Biochemist: The target is a MarR family transcriptional regulator from Caulobacterales.

Target sequence: MHDHALPLSSYLSYLLYQTEQHRRAMAADLLAKHGLSFAKWVAMISLRRFGDLSMTRLAKLSATDRTTLTRSIDGLIADGLVAREASARDRRIVVIRLTDAGRTLLDRIRGEIRPLNQEVCAQLTTEEQATMTLYLQKMLGGLIVEPEWKQDVIAFSAPAPPETA

Starting minibinder: SLKPGQSPLDYAEGLIDNNSDKEIIAEIQELLENASKSKSQEETDRALIALILAGPFAKTEEVWEAASEAQEKLFFK

In silico complex, binder last:
């Protein structure tokens, strides 16, 4: 029985899956040392990047289903790393906020994760990394149907200073 | 301006290293304007790559915001 060559898009999809699974496995080992699941980490990073978020916005910006996100947020609250608060703009809306303890832990882990992300990209030049960024933006632009979430995910709509801050 | 055949990386580095913030922001706006008029996907992509590269190299928040905003406008044109 002879294997047939995969269509290019199927091969690309396989490589995306393999790349992400390997990246997640590397991050999971590091995060476990700090008592964090990957889902908890992604939620914290999203809050750090975008500020206080409703559960709906956090689910979209973290690409996490609502059930998993709820469990992760409950655990983070129990650990004192995030809090639920009524929104100042509309008290009927609950937002999730990083606590000072959450920010401190996130900053420590971020310093440890940066070399890991650099390793994942190590075989790419700086220009190749920028090109890959654009290609991923194009793919996401076709997959995200709601215009507002498309911009939020692709363009980092919440302003943040360069990491030098 | 980003010239045909010029590396987006070389362009972005030269722009950031050799100019004041005001000059950098003006050049970013010119790049956005020229690429927005282009019918070439290759030209548009090269401009997008240059803007992606300019953001992380930005020395000030103002330059970073200008590069990010221009990249978004060009991507969604």
């Amino acid at each position: 029985m002879h294997d047939h060559a995969l269509p290019l898009s199927s091969y690309l999809s396989y490589l995306l899956y393999q790349t992400e699974q390997h990246r997640r496995a590397m991050a999971a080992d590091l995060l476990a040392k700090h008592g964090l699941s990957f889902a908890k980490w992604v939620a914290m990073i999203s809050l750090r990047r975008f500020g206080d978020l409703s559960m709906t916005r956090l689910a979209k910006l973290s690409a996490t289903d609502r059930t998993t996100l709820t469990r992760s947020i409950d655990g983070l609250i129990a650990d004192g790393l995030v809090a639920r608060e009524a929104s100042a703009r509309d008290r009927r809306i609950v937002v999730i906020r990083l606590t000072d303890a959450g920010r401190t832990l996130l900053d420590r882990i971020r310093g440890e994760i940066r070399p890991l992300n650099q390793e994942v990209c190590a075989q790419l030049t700086t220009e190749e990394q920028a090109t890959m960024t654009l290609y991923l933006q194009k793919m996401l632009g076709g997959l995200i149907v709601e215009p507002e979430w498309k911009q939020d995910v692709i363009a980092f709509s919440a302003p943040a200073p360069p990491e030098t801050a | 301006s980003l010239k045909p055949g010029q590396s987006p990386l070389d362009y972005a580095e030269g722009l950031i290293d050799n100019n004041s913030d005001k000059e950098i922001i003006a050049e970013i706006q010119e790049l956005l304007e020229n690429a927005s008029k282009s019918k070439s996907q290759e030209e548009t992509d090269r401009a997008l790559i240059a803007l992606i590269l300019a953001g992380p190299f930005a020395k000030t928040e103002e330059v970073w915001e200008a590069a990010s905003e221009a990249q978004e406008k060009l991507f969604f044109k």

Structural biologist: All structures and binding effects here are predictions rather than measurements, and they may be mistaken.

Biochemist: What happens in the first step, with binder mutations W64F and F75I?

Structural biologist: Predicted binding is weaker. On helix 4, W64 rests against target P159, A160 and P162, whereas F64 meets only P161. F75 spans target L134, Q137, K138 and I154, but I75 keeps just Q137. Both smaller side chains probably cover too little surface.

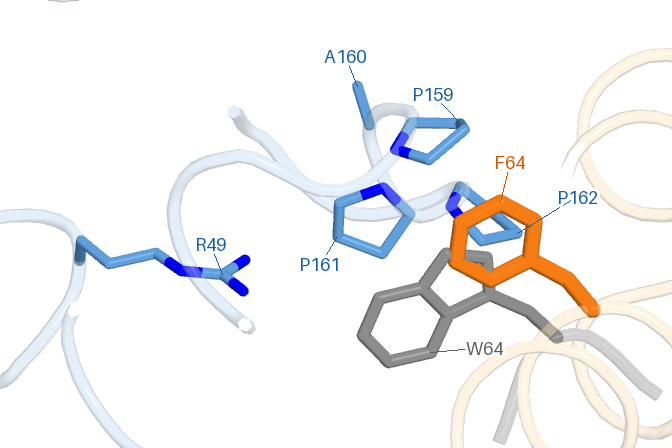
W64F near target R49 and P159 to P162, with the old side chain gray, the new one orange and target residues blue. Each close-up shows one of several predicted models, with close polar atoms joined by dashes; the text counts only contacts that most of the models share.

Biochemist: How about D45I with F76I?

Structural biologist: That ranks far lower. In the parent sequence, D45 on helix 3 forms a salt bridge with target K138, and F76 on helix 4 lies against target K150, Q151 and I154. The variant cannot be placed reliably, perhaps for want of the charge, the ring or both.

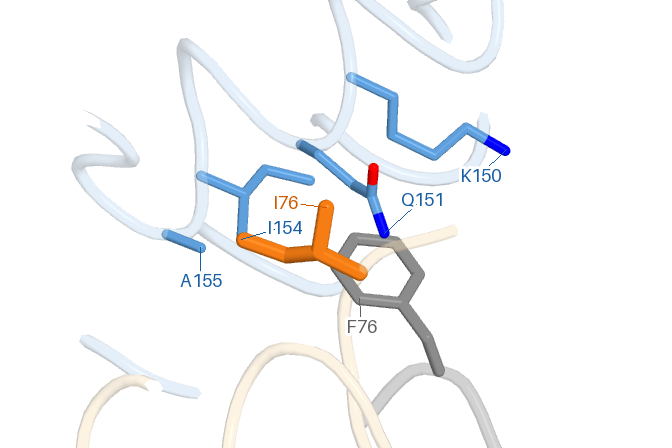
F76I, overlaid on the parent's pose, with target K150, Q151, I154 and A155.

Biochemist: And D45E, I49P and E72N together?

Structural biologist: A large predicted loss, with no dependable pose. Binder I49 normally contacts target T131 and L134, while E72 hydrogen-bonds to target Q151. Proline may disrupt helix 3, and the shorter asparagine may not reach its partner, but their effects cannot be separated.

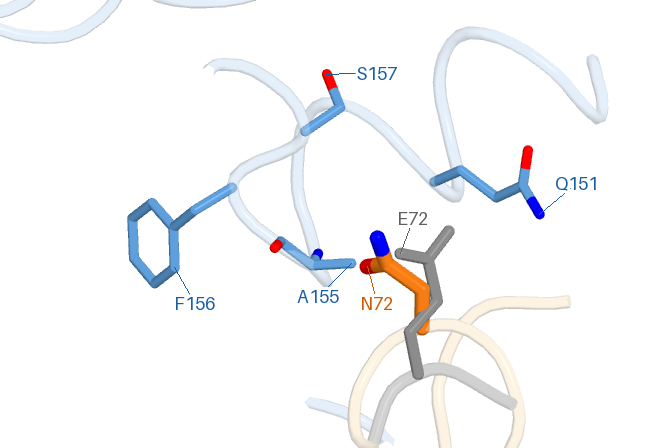
E72N, overlaid on the parent's pose, with target Q151, A155, F156 and S157.

Biochemist: What if D45E comes with F57A and Q71I?

Structural biologist: The modelled interaction gets much weaker. E45 preserves the salt bridge to target K138, and position 57 has no lasting contact either way. I71 cannot make glutamine's hydrogen bond to target Q137, which may contribute. Binder S7 also loses its bond to target E127, although S68 gains one to the target's A155 backbone.

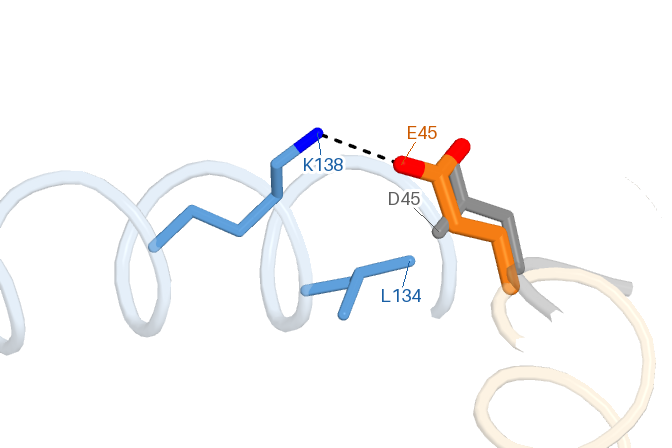
D45E beside target L134 and K138.

Biochemist: Where do L48Y and A58M leave the design?

Structural biologist: It ranks lower. On helix 3, Y48 retains leucine's contact with target L134 and adds a hydrogen bond to Q137, while loop residue 58 still only grazes target P162. However, binder I52 and E72 lose their packing against target L134 and A155, respectively. The larger ring may shift the surrounding fit.

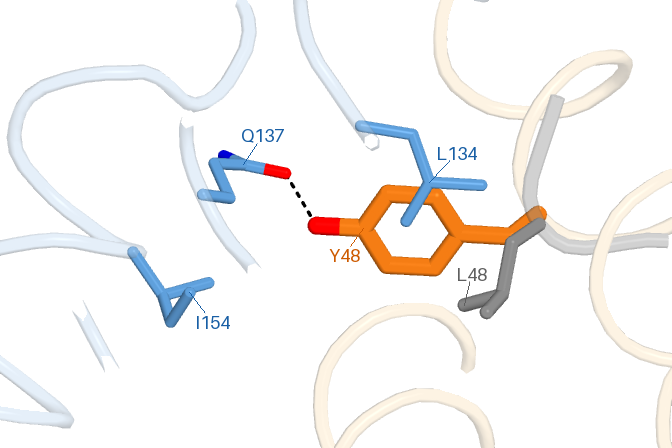
L48Y with target L134, Q137 and I154.

Biochemist: What do I52S, F57D and W64D do?

Structural biologist: Predicted binding is far weaker, and no reliable arrangement emerges. In the parent, I52 sits against target A130, T133 and L134, and W64 covers the target's proline-rich loop. Small polar or charged replacements probably suit these largely nonpolar surfaces poorly.

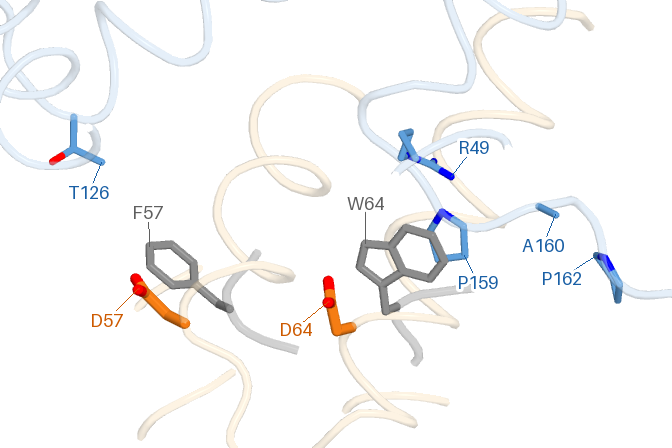
W64D and F57D with target R49, T126, P159, A160 and P162.

Biochemist: How does the step with I49T, Q71Y and E72I turn out?

Structural biologist: It gives a predicted loss. Y71 maintains the hydrogen bond to target Q137, and I72 gives up the bond to target Q151 while fitting against Q151, I154 and A155. T49 merely brushes target T131 and L134, where isoleucine sits snugly, so reduced hydrophobic contact is one plausible cause.

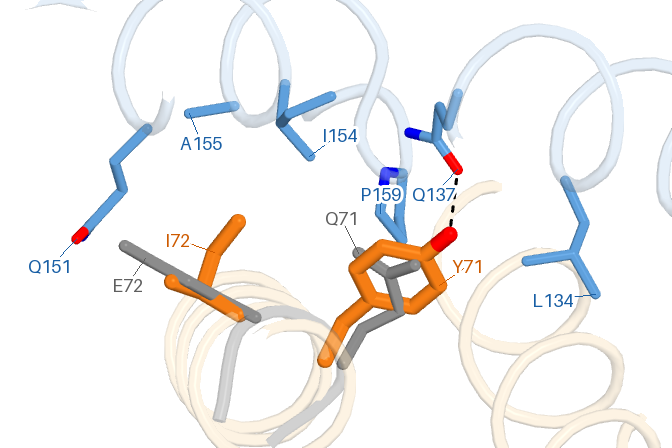
E72I and Q71Y with target L134, Q137, Q151, I154, A155 and P159.

Biochemist: What about I52L, L53F and F76H?

Structural biologist: The design ranks much lower, and its placement is too uncertain to assign contacts. The parent's I52 and L53 meet the target helix around A130, where a different shape or extra bulk may fit badly. Histidine is also more polar than the F76 it replaces beside target I154.

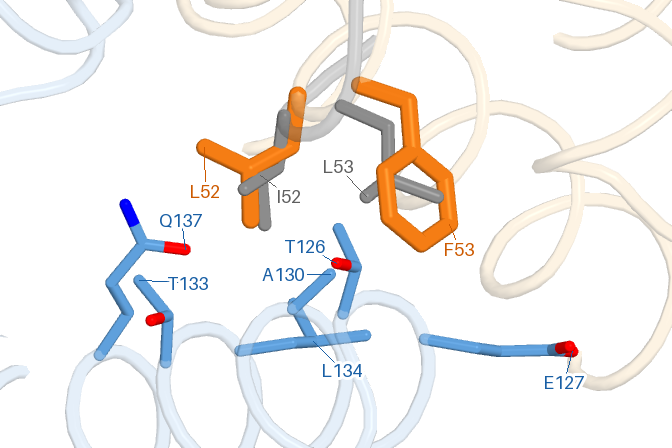
I52L and L53F with target T126, E127, A130, T133, L134 and Q137.

Biochemist: And I49L, I52V and E72W?

Structural biologist: The predicted loss is large, again without a trustworthy pose. Both original isoleucines contact target L134, and their exact shapes might matter as much as their hydrophobicity. Alternatively, a bulky tryptophan may be hard to accommodate near target Q151 and A155.

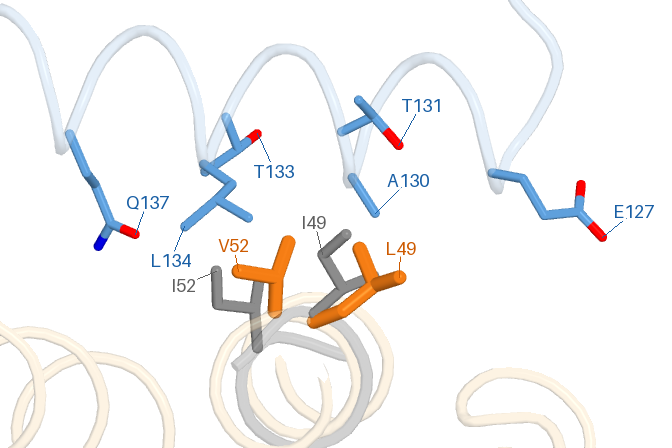
I52V and I49L with target E127, A130, T131, T133, L134 and Q137.

Biochemist: What comes of P8V and P56Y?

Structural biologist: The modelled interaction gets stronger, and this becomes the parent sequence. P56 on helix 3 has no persistent contact, but Y56 reaches target T126 and P159, linking a helix and the loop. Removing proline may also steady helix 3. On helix 1, V8 only skims target E127, as proline does, and binder S7 loses its hydrogen bond there. Tyrosine seems the likelier contributor, though neither mutation appears alone.

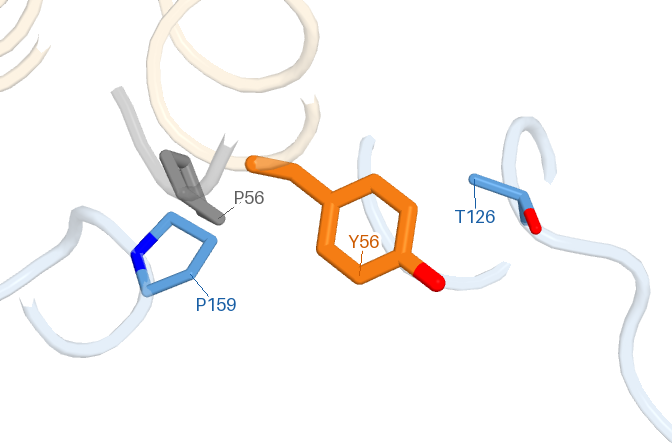
P56Y with target T126 and P159.

Biochemist: On that parent, what do G55M, S68H and E72L do?

Structural biologist: They bring a predicted gain, and all three join the parent sequence. G55 hardly reaches target P159, whereas M55 lies against A158 and P159. H68 replaces serine's faint contact with target A158 by packing against A155 and hydrogen-bonding to its backbone. L72 gives up the bond to target Q151 and rests on hydrophobic I154 and A155. Binder I52 also reaches target P159 and W64 bonds to the A160 backbone, though binder L53 leaves target T126. Together, the mutations appear to hold the loop and adjoining helix more fully.

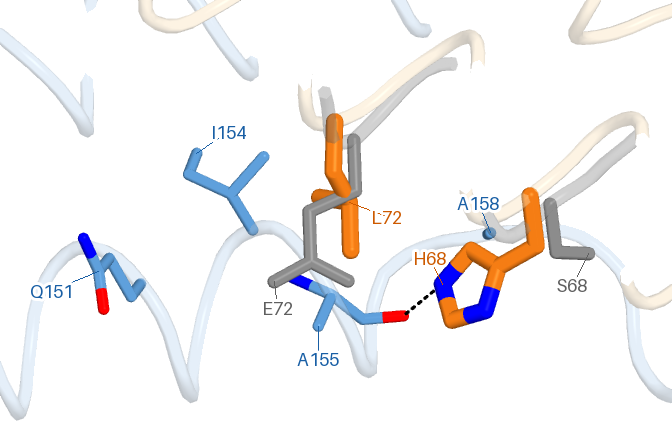
E72L and S68H with target Q151, I154, A155 and A158.

Biochemist: How do F75E and F76T fare?

Structural biologist: Predicted binding is much weaker. E75 only grazes the target patch of L134, Q137 and I154, and T76 keeps none of phenylalanine's contacts. Binder W64 and H68 also lose their bonds to target A160 and A155, suggesting that the two rings help seat all of helix 4.

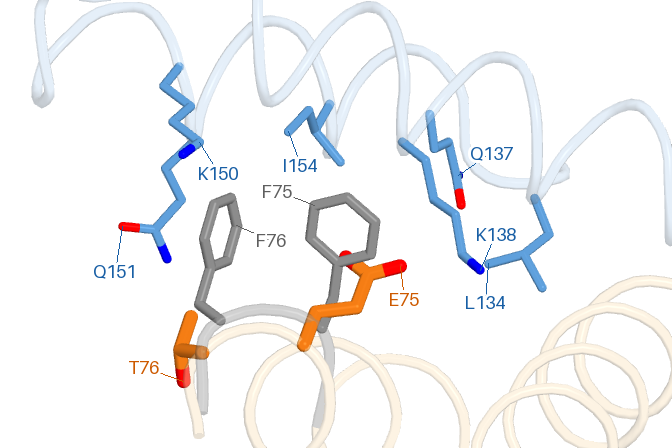
F75E and F76T with target L134, Q137, K138, K150, Q151 and I154.

Biochemist: What is the result of L48W, Y56T and L72I?

Structural biologist: The variant ranks lower. W48 adds contact with target K138 and a hydrogen bond to Q137, but binder F75 shifts away from target L134 and Q137. T56 loses most of tyrosine's reach, and I72 loses target I154. As with Y48, a large ring may gain contacts at its neighbours' expense.

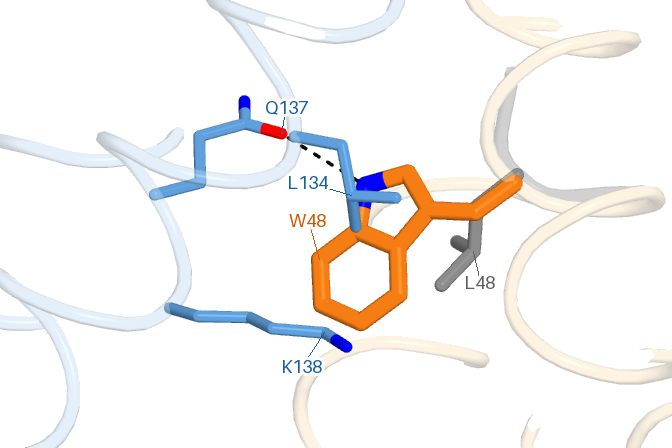
L48W with target L134, Q137 and K138.

Biochemist: And the step with A58L, T60E and F76Q?

Structural biologist: A large predicted loss, leaving the binding geometry unresolved. The parent's loop residues A58 and T60 scarcely meet target P162, so suspicion falls on losing the F76 ring from target K150, Q151 and I154. An effect on the binder's loop remains possible.

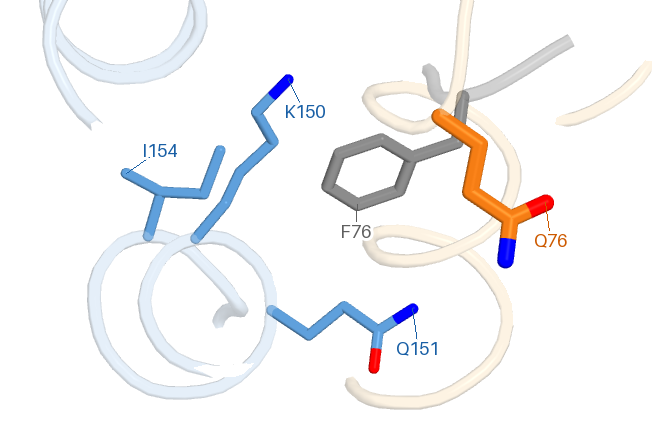
F76Q with target K150, Q151 and I154.

Biochemist: What happens with Y56L, A58S and F75W?

Structural biologist: The modelled interaction gets weaker. L56 only brushes target T126 and P159, and S58 stays peripheral. W75 keeps target Q137, K138 and I154 but misses L134. Leucine may be too short at 56, while a bigger ring at 75 need not fit better.

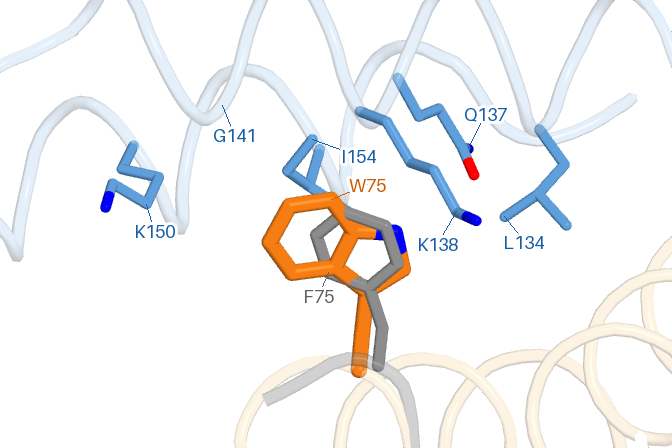
F75W with target L134, Q137, K138, G141, K150 and I154.

Biochemist: How about L9V, Q41F and M55N?

Structural biologist: Predicted binding is weaker. V9 keeps target E127 but loses T126, and F41 lacks even glutamine's light touch on target K138. Shorter, polar N55 makes little contact with target A158 and P159. Binder I52 also loses target P159 and H68 its backbone bond, consistent with a looser hold around the loop.

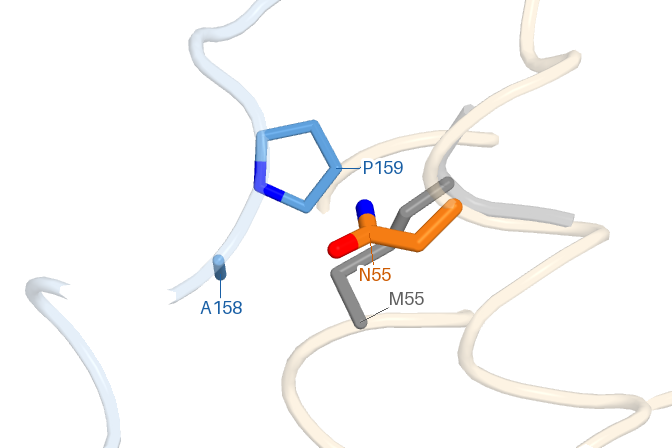
M55N beside target A158 and P159.

Biochemist: What follows from D45P, L48I and L53E?

Structural biologist: That combination ranks far lower. I48 still contacts target L134, but P45 loses the salt bridge to target K138 and may distort helix 3. E53 keeps leucine's contact with target A130 while bringing a negative charge close to target E127, which probably repels it.

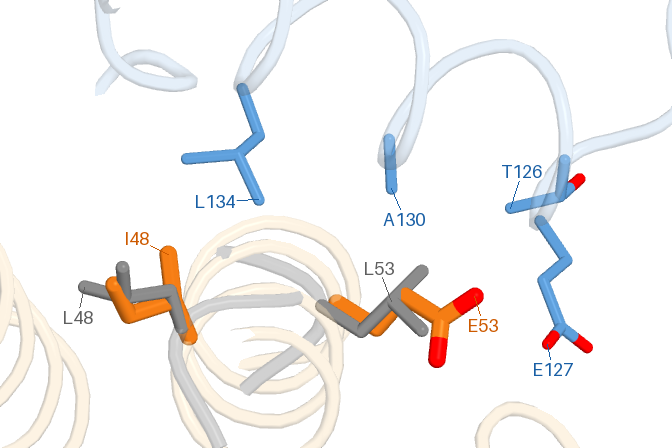
L53E and L48I with target T126, E127, A130 and L134.

Biochemist: And L48F with W64R?

Structural biologist: The modelled interaction gets far weaker. F48 stays against target L134. W64 covers target A160 to P162 and bonds to the loop's backbone, whereas R64 just grazes P159. Binder I52 and Y56 also lose target P159, and F75 loses target L134. Flexible, charged arginine seems a poor substitute for a broad ring against prolines, although F48 may contribute.

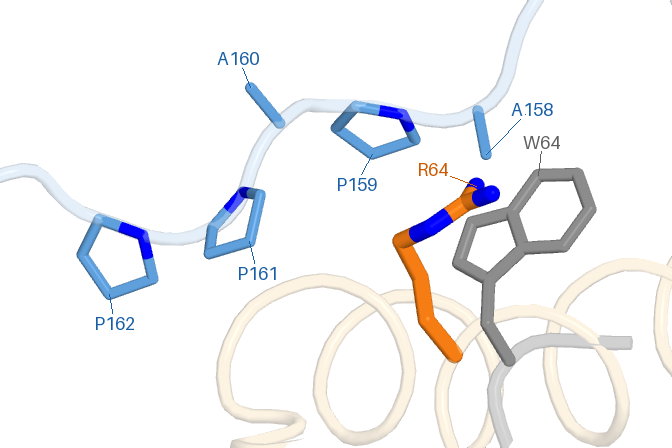
W64R with target A158, P159, A160, P161 and P162.

Biochemist: Which design ranks highest overall?

Structural biologist: The one carrying P8V, G55M, P56Y, S68H and E72L. Its predicted binding is far stronger than the starting design's, and its interface is modelled with confidence.

Final sequence: SLKPGQSVLDYAEGLIDNNSDKEIIAEIQELLENASKSKSQEETDRALIALILAMYFAKTEEVWEAAHEAQLKLFFK

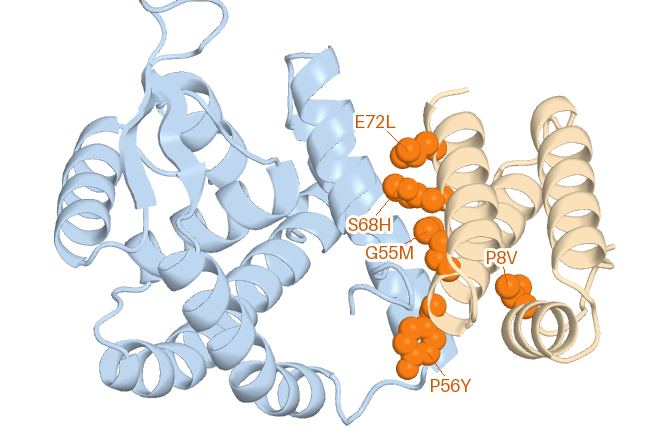
The whole final complex, with the target pale blue, the binder pale orange and side chains that differ from the start as orange spheres.

Biochemist: So what does this target want from a binder?

Structural biologist: The predictions favor a broad, closely fitted hydrophobic face, though individual preferences are inferred from grouped mutations. On binder helix 3, that means aliphatic L48, I49, I52 and L53 around target A130 and L134, with acidic D45 beside target K138. On helix 4, they favor phenylalanines at 75 and 76 and leucine at 72 around target I154, plus hydrogen bonds from Q71 to target Q137 and from H68 to the target's A155 backbone. The target loop from A158 to P162 appears best served by long or aromatic binder side chains: M55, Y56 and W64.

The predictions argue against shrinking the aromatic anchors or making them polar, putting proline in helix 3, and placing negative charge near target E127. Extra bulk has limits too, since every variant with a ring at binder position 48, or tryptophan at 72 or 75, ranks lower.